# Reading changes to a minibinder for inorganic diphosphatase

The target is inorganic diphosphatase.

Target sequence: MLRTWIGQSVKVVIDRPLGSQHTQHGFTYPVNYGYVPGVPAPDGEDLDAYVLGIDYPLHEFVGVCIAVIHRLDDKDDKLVLAKEGQNFTDEEILTLTAFQEQWFTPVLLRNSSTISAKSVKE

Starting binder: QRLINRSEFKYLKRQLMKEYKQKRREVRERARENGGGAREKARARRELRDIQDEFPSKMQELKRRLQQ

Modelled complex:
């Protein structure tokens, strides 16, 4: 289902640019974050997305979905996007998204290589 | 500020998680009751983002109270 997004080019609206702060108590977004307009998530709202590998704030982004974050303890799946050709390990993805995901139980969905399906380490 | 032990932390974390989920359910229910159109979905997105933004801050504050 959401796994089918992996490998596709995706456009997102960035409503939480890198470095933005939206509470009095100092929480800032360490990556660009936004949503795919008009596509519902399992929880019935827009499909959210992390954008990795861009070190300046964005308003929008077109990139490749390299993974899906699925939360076992919440109905809130999120796409992970990067520039075409840019690669991140599972560990890097989980580290870069930990600012939000550390409070949940995320599972990372990838298009595993058919050559070595068991390369994922937790 | 008074420090808390691991049992207290687990309890309070669970309460914050319940509150987070309940607030999000209430936003979604309200949007559906008001017709579920594009305007109501846009308002709900903004409200859900506010809840999403505050939650890590609440958790970080709670964690700072944890005795090592």
């Amino acid at each position: 289902m959401l796994r089918t997004w992996i490998g596709q080019s995706v456009k997102v609206v960035i409503d939480r640019p890198l470095g933005s702060q939206h509470t009095q108590h100092g929480f800032t977004y360490p990556v660009n974050y936004g949503y795919v307009p008009g596509v519902p998530a399992p929880d019935g709202e827009d499909l959210d997305a992390y954008v990795l590998g861009i070190d300046y704030p964005l308003h929008e982004f077109v990139g490749v979905c390299i993974a899906v974050i699925h939360r076992l303890d919440d109905k809130d799946d999120k796409l992970v996007l990067a520039k075409e050709g840019q690669n991140f390990t599972d560990e890097e993805i989980l580290t870069l998204t930990a600012f939000q995901e550390q409070w949940f139980t995320p599972v990372l969905l990838r298009n595993s290589s058919t050559i070595s399906a068991k390369s994922v380490k937790e | 500020q008074r420090l808390i032990n691991r049992s207290e932390f687990k309890y309070l974390k669970r309460q914050l998680m319940k509150e987070y989920k309940q607030k999000r359910r209430e936003v979604r229910e309200r949007a559906r009751e008001n017709g579920g159109g594009a305007r109501e979905k846009a308002r709900a997105r903004r409200e859900l983002r506010d809840i999403q933004d505050e939650f890590p801050s609440k958790m970080q504050e709670l964690k700072r109270r944890l005795q090592q």

Every structure and outcome here comes from computation, and no affinity has been measured.

## Design 1

Problem: How do R28M, D50Q and K63H together affect the starting binder?

Solution: Predicted binding is stronger, and this design becomes the running best. On the binder's first helix, Met28 gives up arginine's salt bridges to target Asp43 and Glu45 and rests against Gly44 and Glu45. On its second helix, Gln50 still only grazes target Arg16, and His63 keeps the contact with target Trp103. No single change can take the credit.

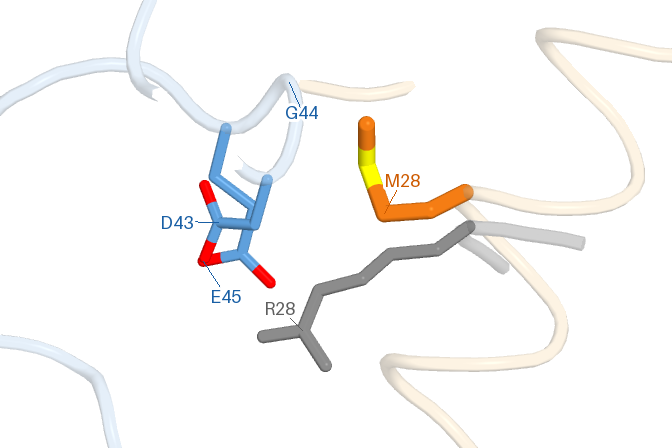
R28M beside target Asp43, Gly44 and Glu45, with the old side chain gray, the new one orange and target residues blue. In every panel, a dashed line is a polar contact in that particular model; the discussion ignores those that don't recur across predictions.

## Design 2

Problem: What happens with K13E, R24F and Q60Y?

Solution: The design ranks far below the running best. No reliable pose emerges, so only the old contacts offer clues. Binder Arg24 pairs with target Glu45, Asp74 and Asp76, which uncharged phenylalanine cannot do. The other two changes, both near target Trp103, may also contribute.

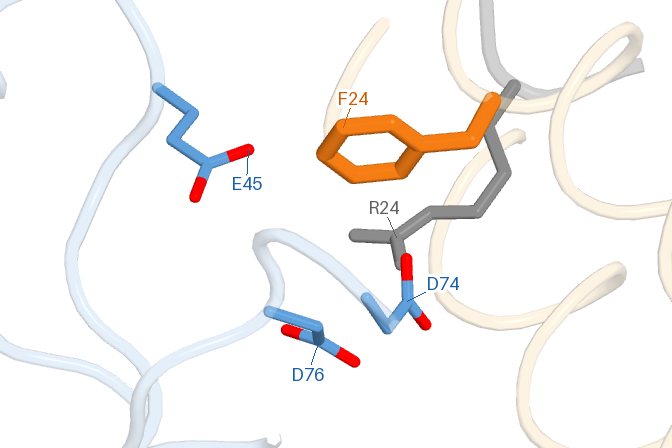
R24F with target Glu45, Asp74 and Asp76.

## Design 3

Problem: What does R45L, in the second helix, do alone?

Solution: It is predicted to weaken binding. Leucine preserves the packing against target Tyr35 but loses arginine's salt bridge to target Asp46, suggesting that the charge matters here.

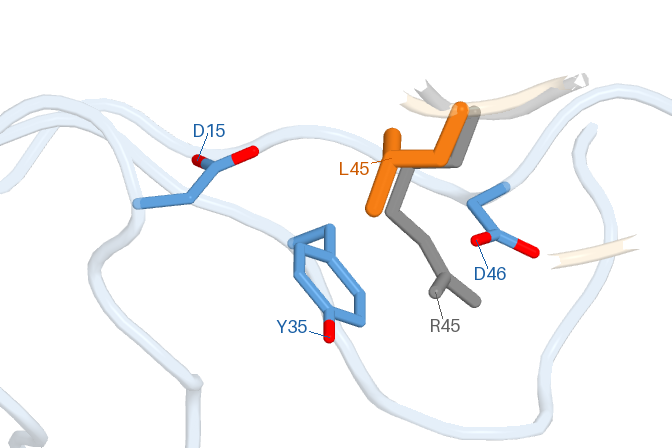
R45L with target Asp15, Tyr35 and Asp46.

## Design 4

Problem: How does R24K, in the first helix, compare?

Solution: It ranks about level and is not kept. Lysine still pairs with target Asp74 and Asp76, though it loses Glu45 and lies near the positive Arg71. Either basic side chain seems to suit this acidic patch.

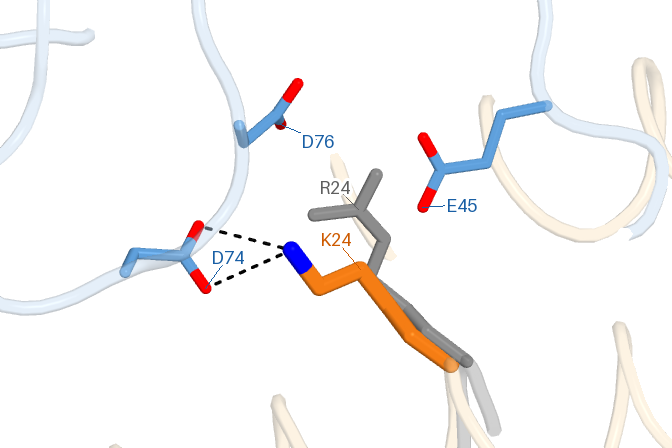
R24K with target Glu45, Asp74 and Asp76.

## Design 5

Problem: What follows from combining R24H, D53I and F55M?

Solution: The binder is far less likely to bind, by the model. Its placement is too uncertain to read new contacts. Histidine, usually neutral, is probably a poor substitute in binder Arg24's salt bridges. Isoleucine cannot reproduce binder Asp53's salt bridge to target Arg16 or its hydrogen bond to Tyr29. Methionine removes a ring that lay against target Phe104. Any of these could matter.

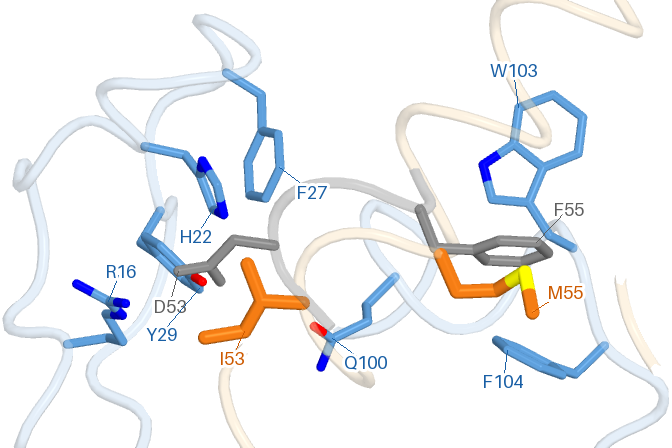
D53I and F55M with target residues including Arg16, Tyr29, Trp103 and Phe104.

## Design 6

Problem: What is the effect of Y20F?

Solution: Predicted binding hardly moves, and the running best stands. Both rings sit against target Phe104, so the tyrosine hydroxyl appears dispensable in this design.

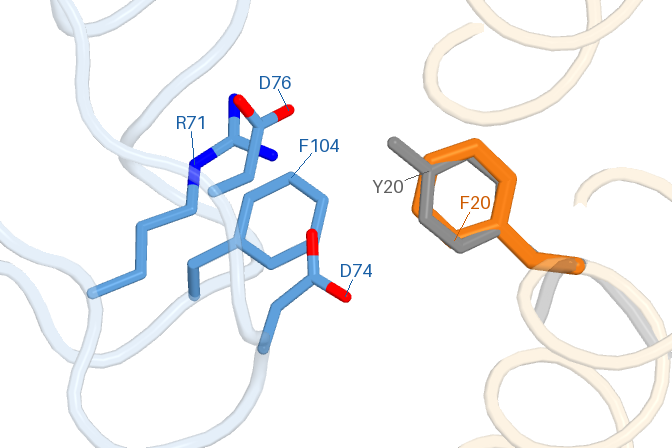
Y20F with target Arg71, Asp74, Asp76 and Phe104.

## Design 7

Problem: How do K13G, R45M and Q52E fare together?

Solution: They score far below the running best. The model finds no dependable pose. Methionine cannot keep binder Arg45's bridge to target Asp46, and glycine tends to destabilize helices. Binder Gln52, which hydrogen-bonds to target Tyr33, becomes an acid near target Asp48 and may be repelled. These effects cannot be separated.

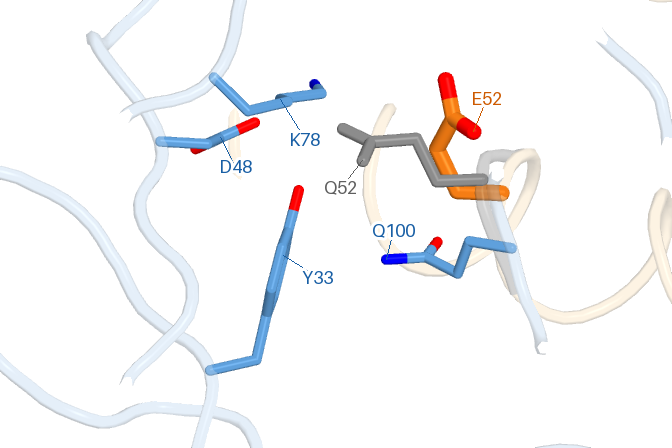
Q52E, overlaid on the earlier design's pose, with target Tyr33, Asp48, Lys78 and Gln100.

## Design 8

Problem: What about Q52I by itself?

Solution: Predicted binding is weaker. Glutamine's hydrogen bond to target Tyr33 disappears, and isoleucine only brushes target Tyr29, Asp48 and Gln100. Neighboring binder residues gain some packing, but this polar site seems to prefer an amide that can both donate and accept hydrogen bonds.

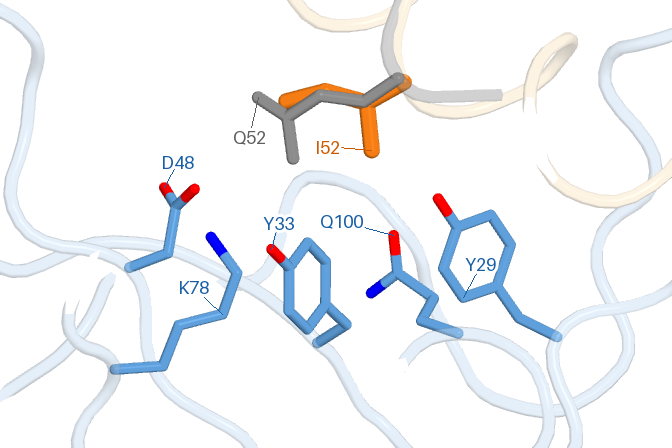
Q52I with target Tyr29, Tyr33, Asp48, Lys78 and Gln100.

## Design 9

Problem: Where do R24Y, M28I and Q60W leave the binder?

Solution: It ranks much lower. Binder Tyr24 hydrogen-bonds to target Asp43, but arginine's salt bridges are gone. Binder Ile28 touches target Glu45 without Gly44, while binder Trp60 reaches target Gln102 as well as Trp103. The bond from binder Gln52 to target Tyr33 also goes. Lost charge pairing is a plausible cause, though it is not isolated.

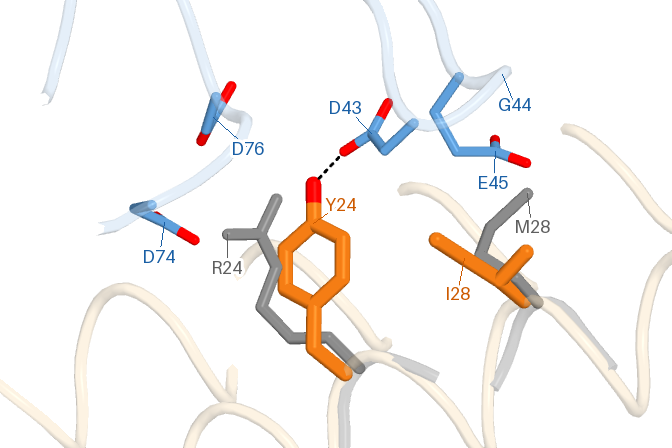
R24Y and M28I with target Asp43, Gly44, Glu45, Asp74 and Asp76.

## Design 10

Problem: What does P56F do in the second helix?

Solution: The ranking is essentially unchanged, so proline stays. Proline touches target Phe27, whereas phenylalanine also reaches Gln100, Trp103 and Phe104. However, binder Gln52 loses its bond to target Tyr33, and binder Gln60 leaves Trp103. These losses may cancel the benefit of the large ring.

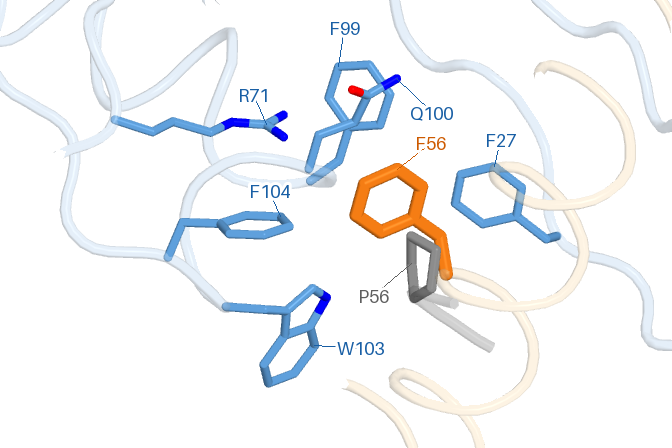
P56F with target residues including Phe27, Gln100, Trp103 and Phe104.

## Design 11

Problem: What results from M17A, Y20V and F55L?

Solution: The trio is predicted to weaken binding greatly. All three original side chains lie against target Phe104. Binder Ala17 and Val20 make no lasting target contact, leaving only Leu55 of the three there. Shrinking them together probably uncovers much of this hydrophobic surface.

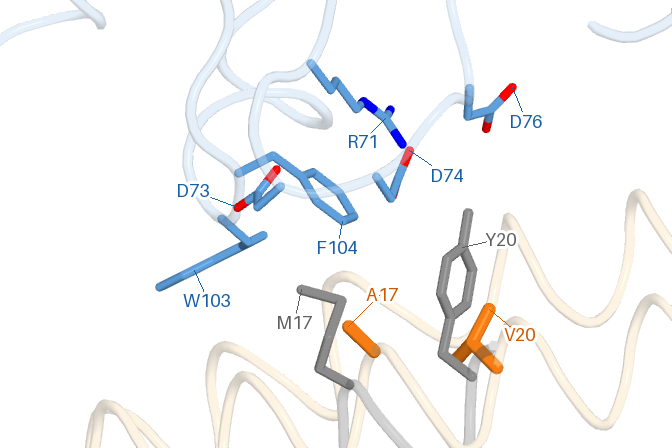
M17A and Y20V with target residues including Asp74, Trp103 and Phe104.

## Design 12

Problem: How does P56V compare?

Solution: It scores above the running best and takes its place. Valine keeps target Phe27 and adds Gln100 and Trp103. Binder Gln50 gains a hydrogen bond to the backbone of target His22, and binder Gln52 gains one to target Arg71, although binder Arg24 loses its bridge to target Asp76. Phenylalanine also removed the proline and extended the packing without a gain, so valine's advantage may be a compact fit that leaves room for its neighbors.

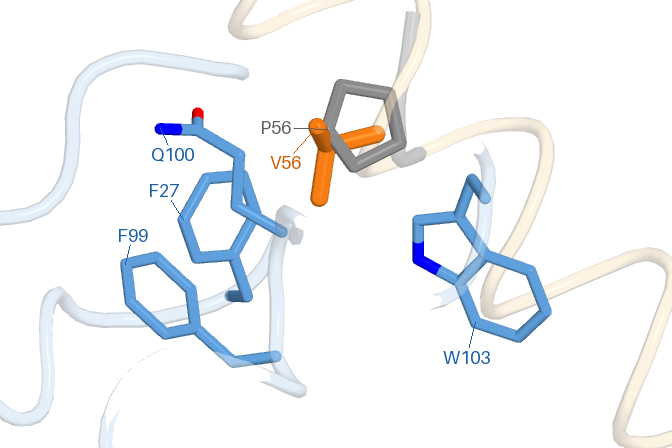
P56V with target Phe27, Phe99, Gln100 and Trp103.

## Design 13

Problem: What does M17K do to the new running best?

Solution: Predicted binding stays about the same, and methionine is retained. Lysine's long carbon chain still lies on target Phe104, while its tip hydrogen-bonds to the Trp103 backbone. Reach may matter more here than being wholly nonpolar.

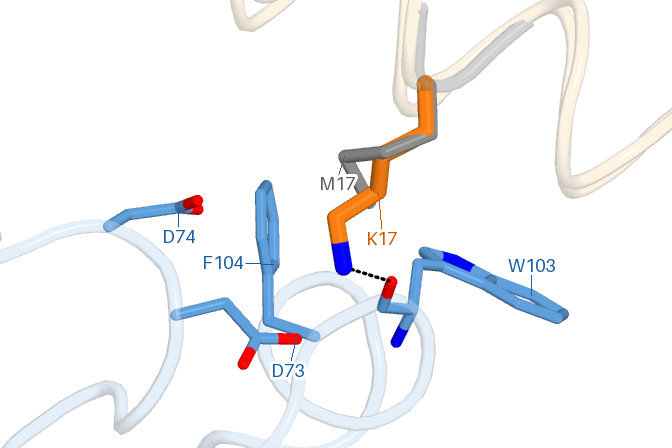
M17K with target Asp73, Asp74, Trp103 and Phe104.

## Design 14

Problem: What difference does S57N make?

Solution: The two designs rank alike, so serine stays. Both small polar side chains rest against target Thr23 and Phe27, and the amide finds no new partner.

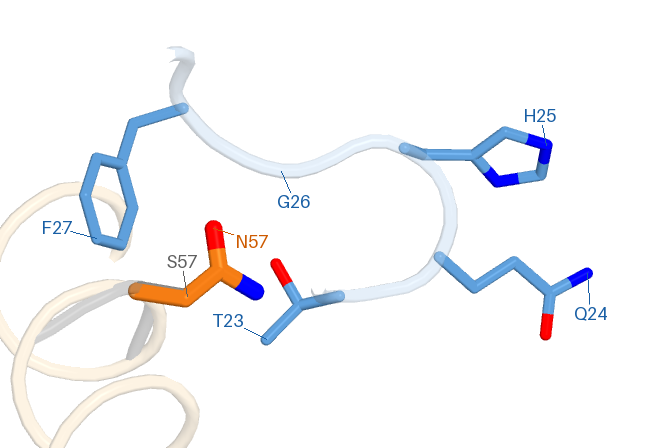
S57N beside the target stretch from Thr23 to Phe27.

## Design 15

Problem: How does the binder respond to F9M, R24F and R45K?

Solution: It becomes much less likely to bind, by the model. Binder Met9 loses a faint contact with target Trp103. Binder Phe24 lies against target Asp43 and Glu45 without arginine's salt bridge. Binder Lys45 keeps target Tyr35 and trades the Asp46 bridge for bridges to Glu45 and Asp48, plus a bond to the Asp46 backbone. Position 24 is again a suspect, but the other changes could share responsibility.

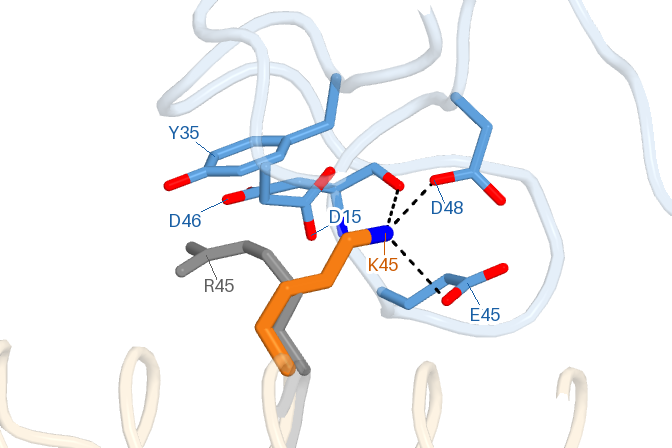
R45K with target Asp15, Tyr35, Glu45, Asp46 and Asp48.

## Design 16

Problem: What comes of E54L?

Solution: It scores roughly even with the running best and is not adopted. Glutamate rests on target Thr23, which leucine scarcely reaches. Binder Arg24 regains its bridge to target Asp76, but position 54 itself appears to contribute little.

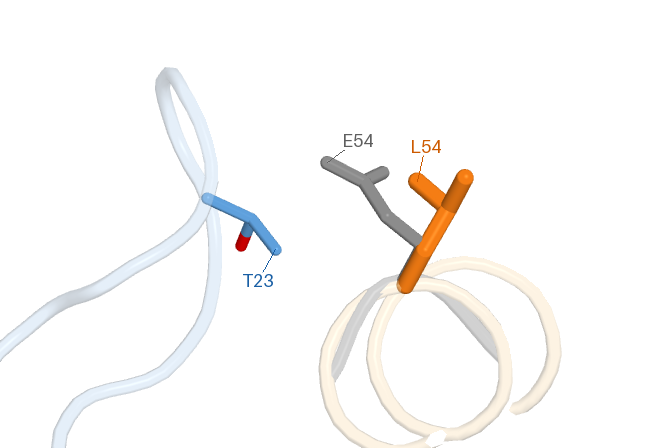
E54L with target Thr23.

## The overall best

Design 12 is the best of the run. It carries R28M, D50Q, K63H and P56V, ranks far above the start and has a confidently predicted interface.

Final binder: QRLINRSEFKYLKRQLMKEYKQKRREVMERARENGGGAREKARARRELRQIQDEFVSKMQELHRRLQQ

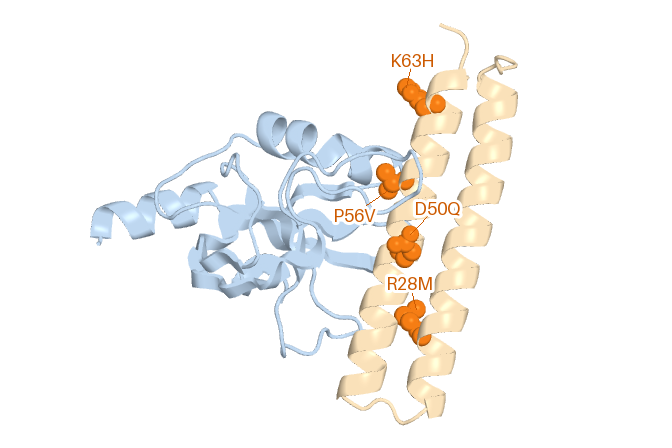
The final complex, with the target pale blue, the binder pale orange and side chains that differ from the start as orange spheres.

## What the target wants

The predictions favor good coverage of the target's aromatic Phe27, Trp103 and Phe104. Binder positions 17, 20 and 55 cover Phe104, with a long chain or ring at each, while Met59, Gln60 and His63 line Trp103. At binder position 56, compact valine does better than proline or phenylalanine.

They also favor complementary polar groups: arginine or lysine at binder position 24 for the acidic patch, arginine at 45 for target Asp46, and glutamine at 52 for target Tyr33, Arg71 and Gln100. Binder Arg49 pairs with target Asp15 and Asp48, and binder Asp53 with target Arg16, though neither was tested alone. Binder positions 54 and 57 tolerate the changes tried.

The predictions argue against hydrophobic replacements at 45 or 52, and against shrinking the residues around Phe104 together. Every design without a basic residue at 24 ranks far lower, although each also carries other changes.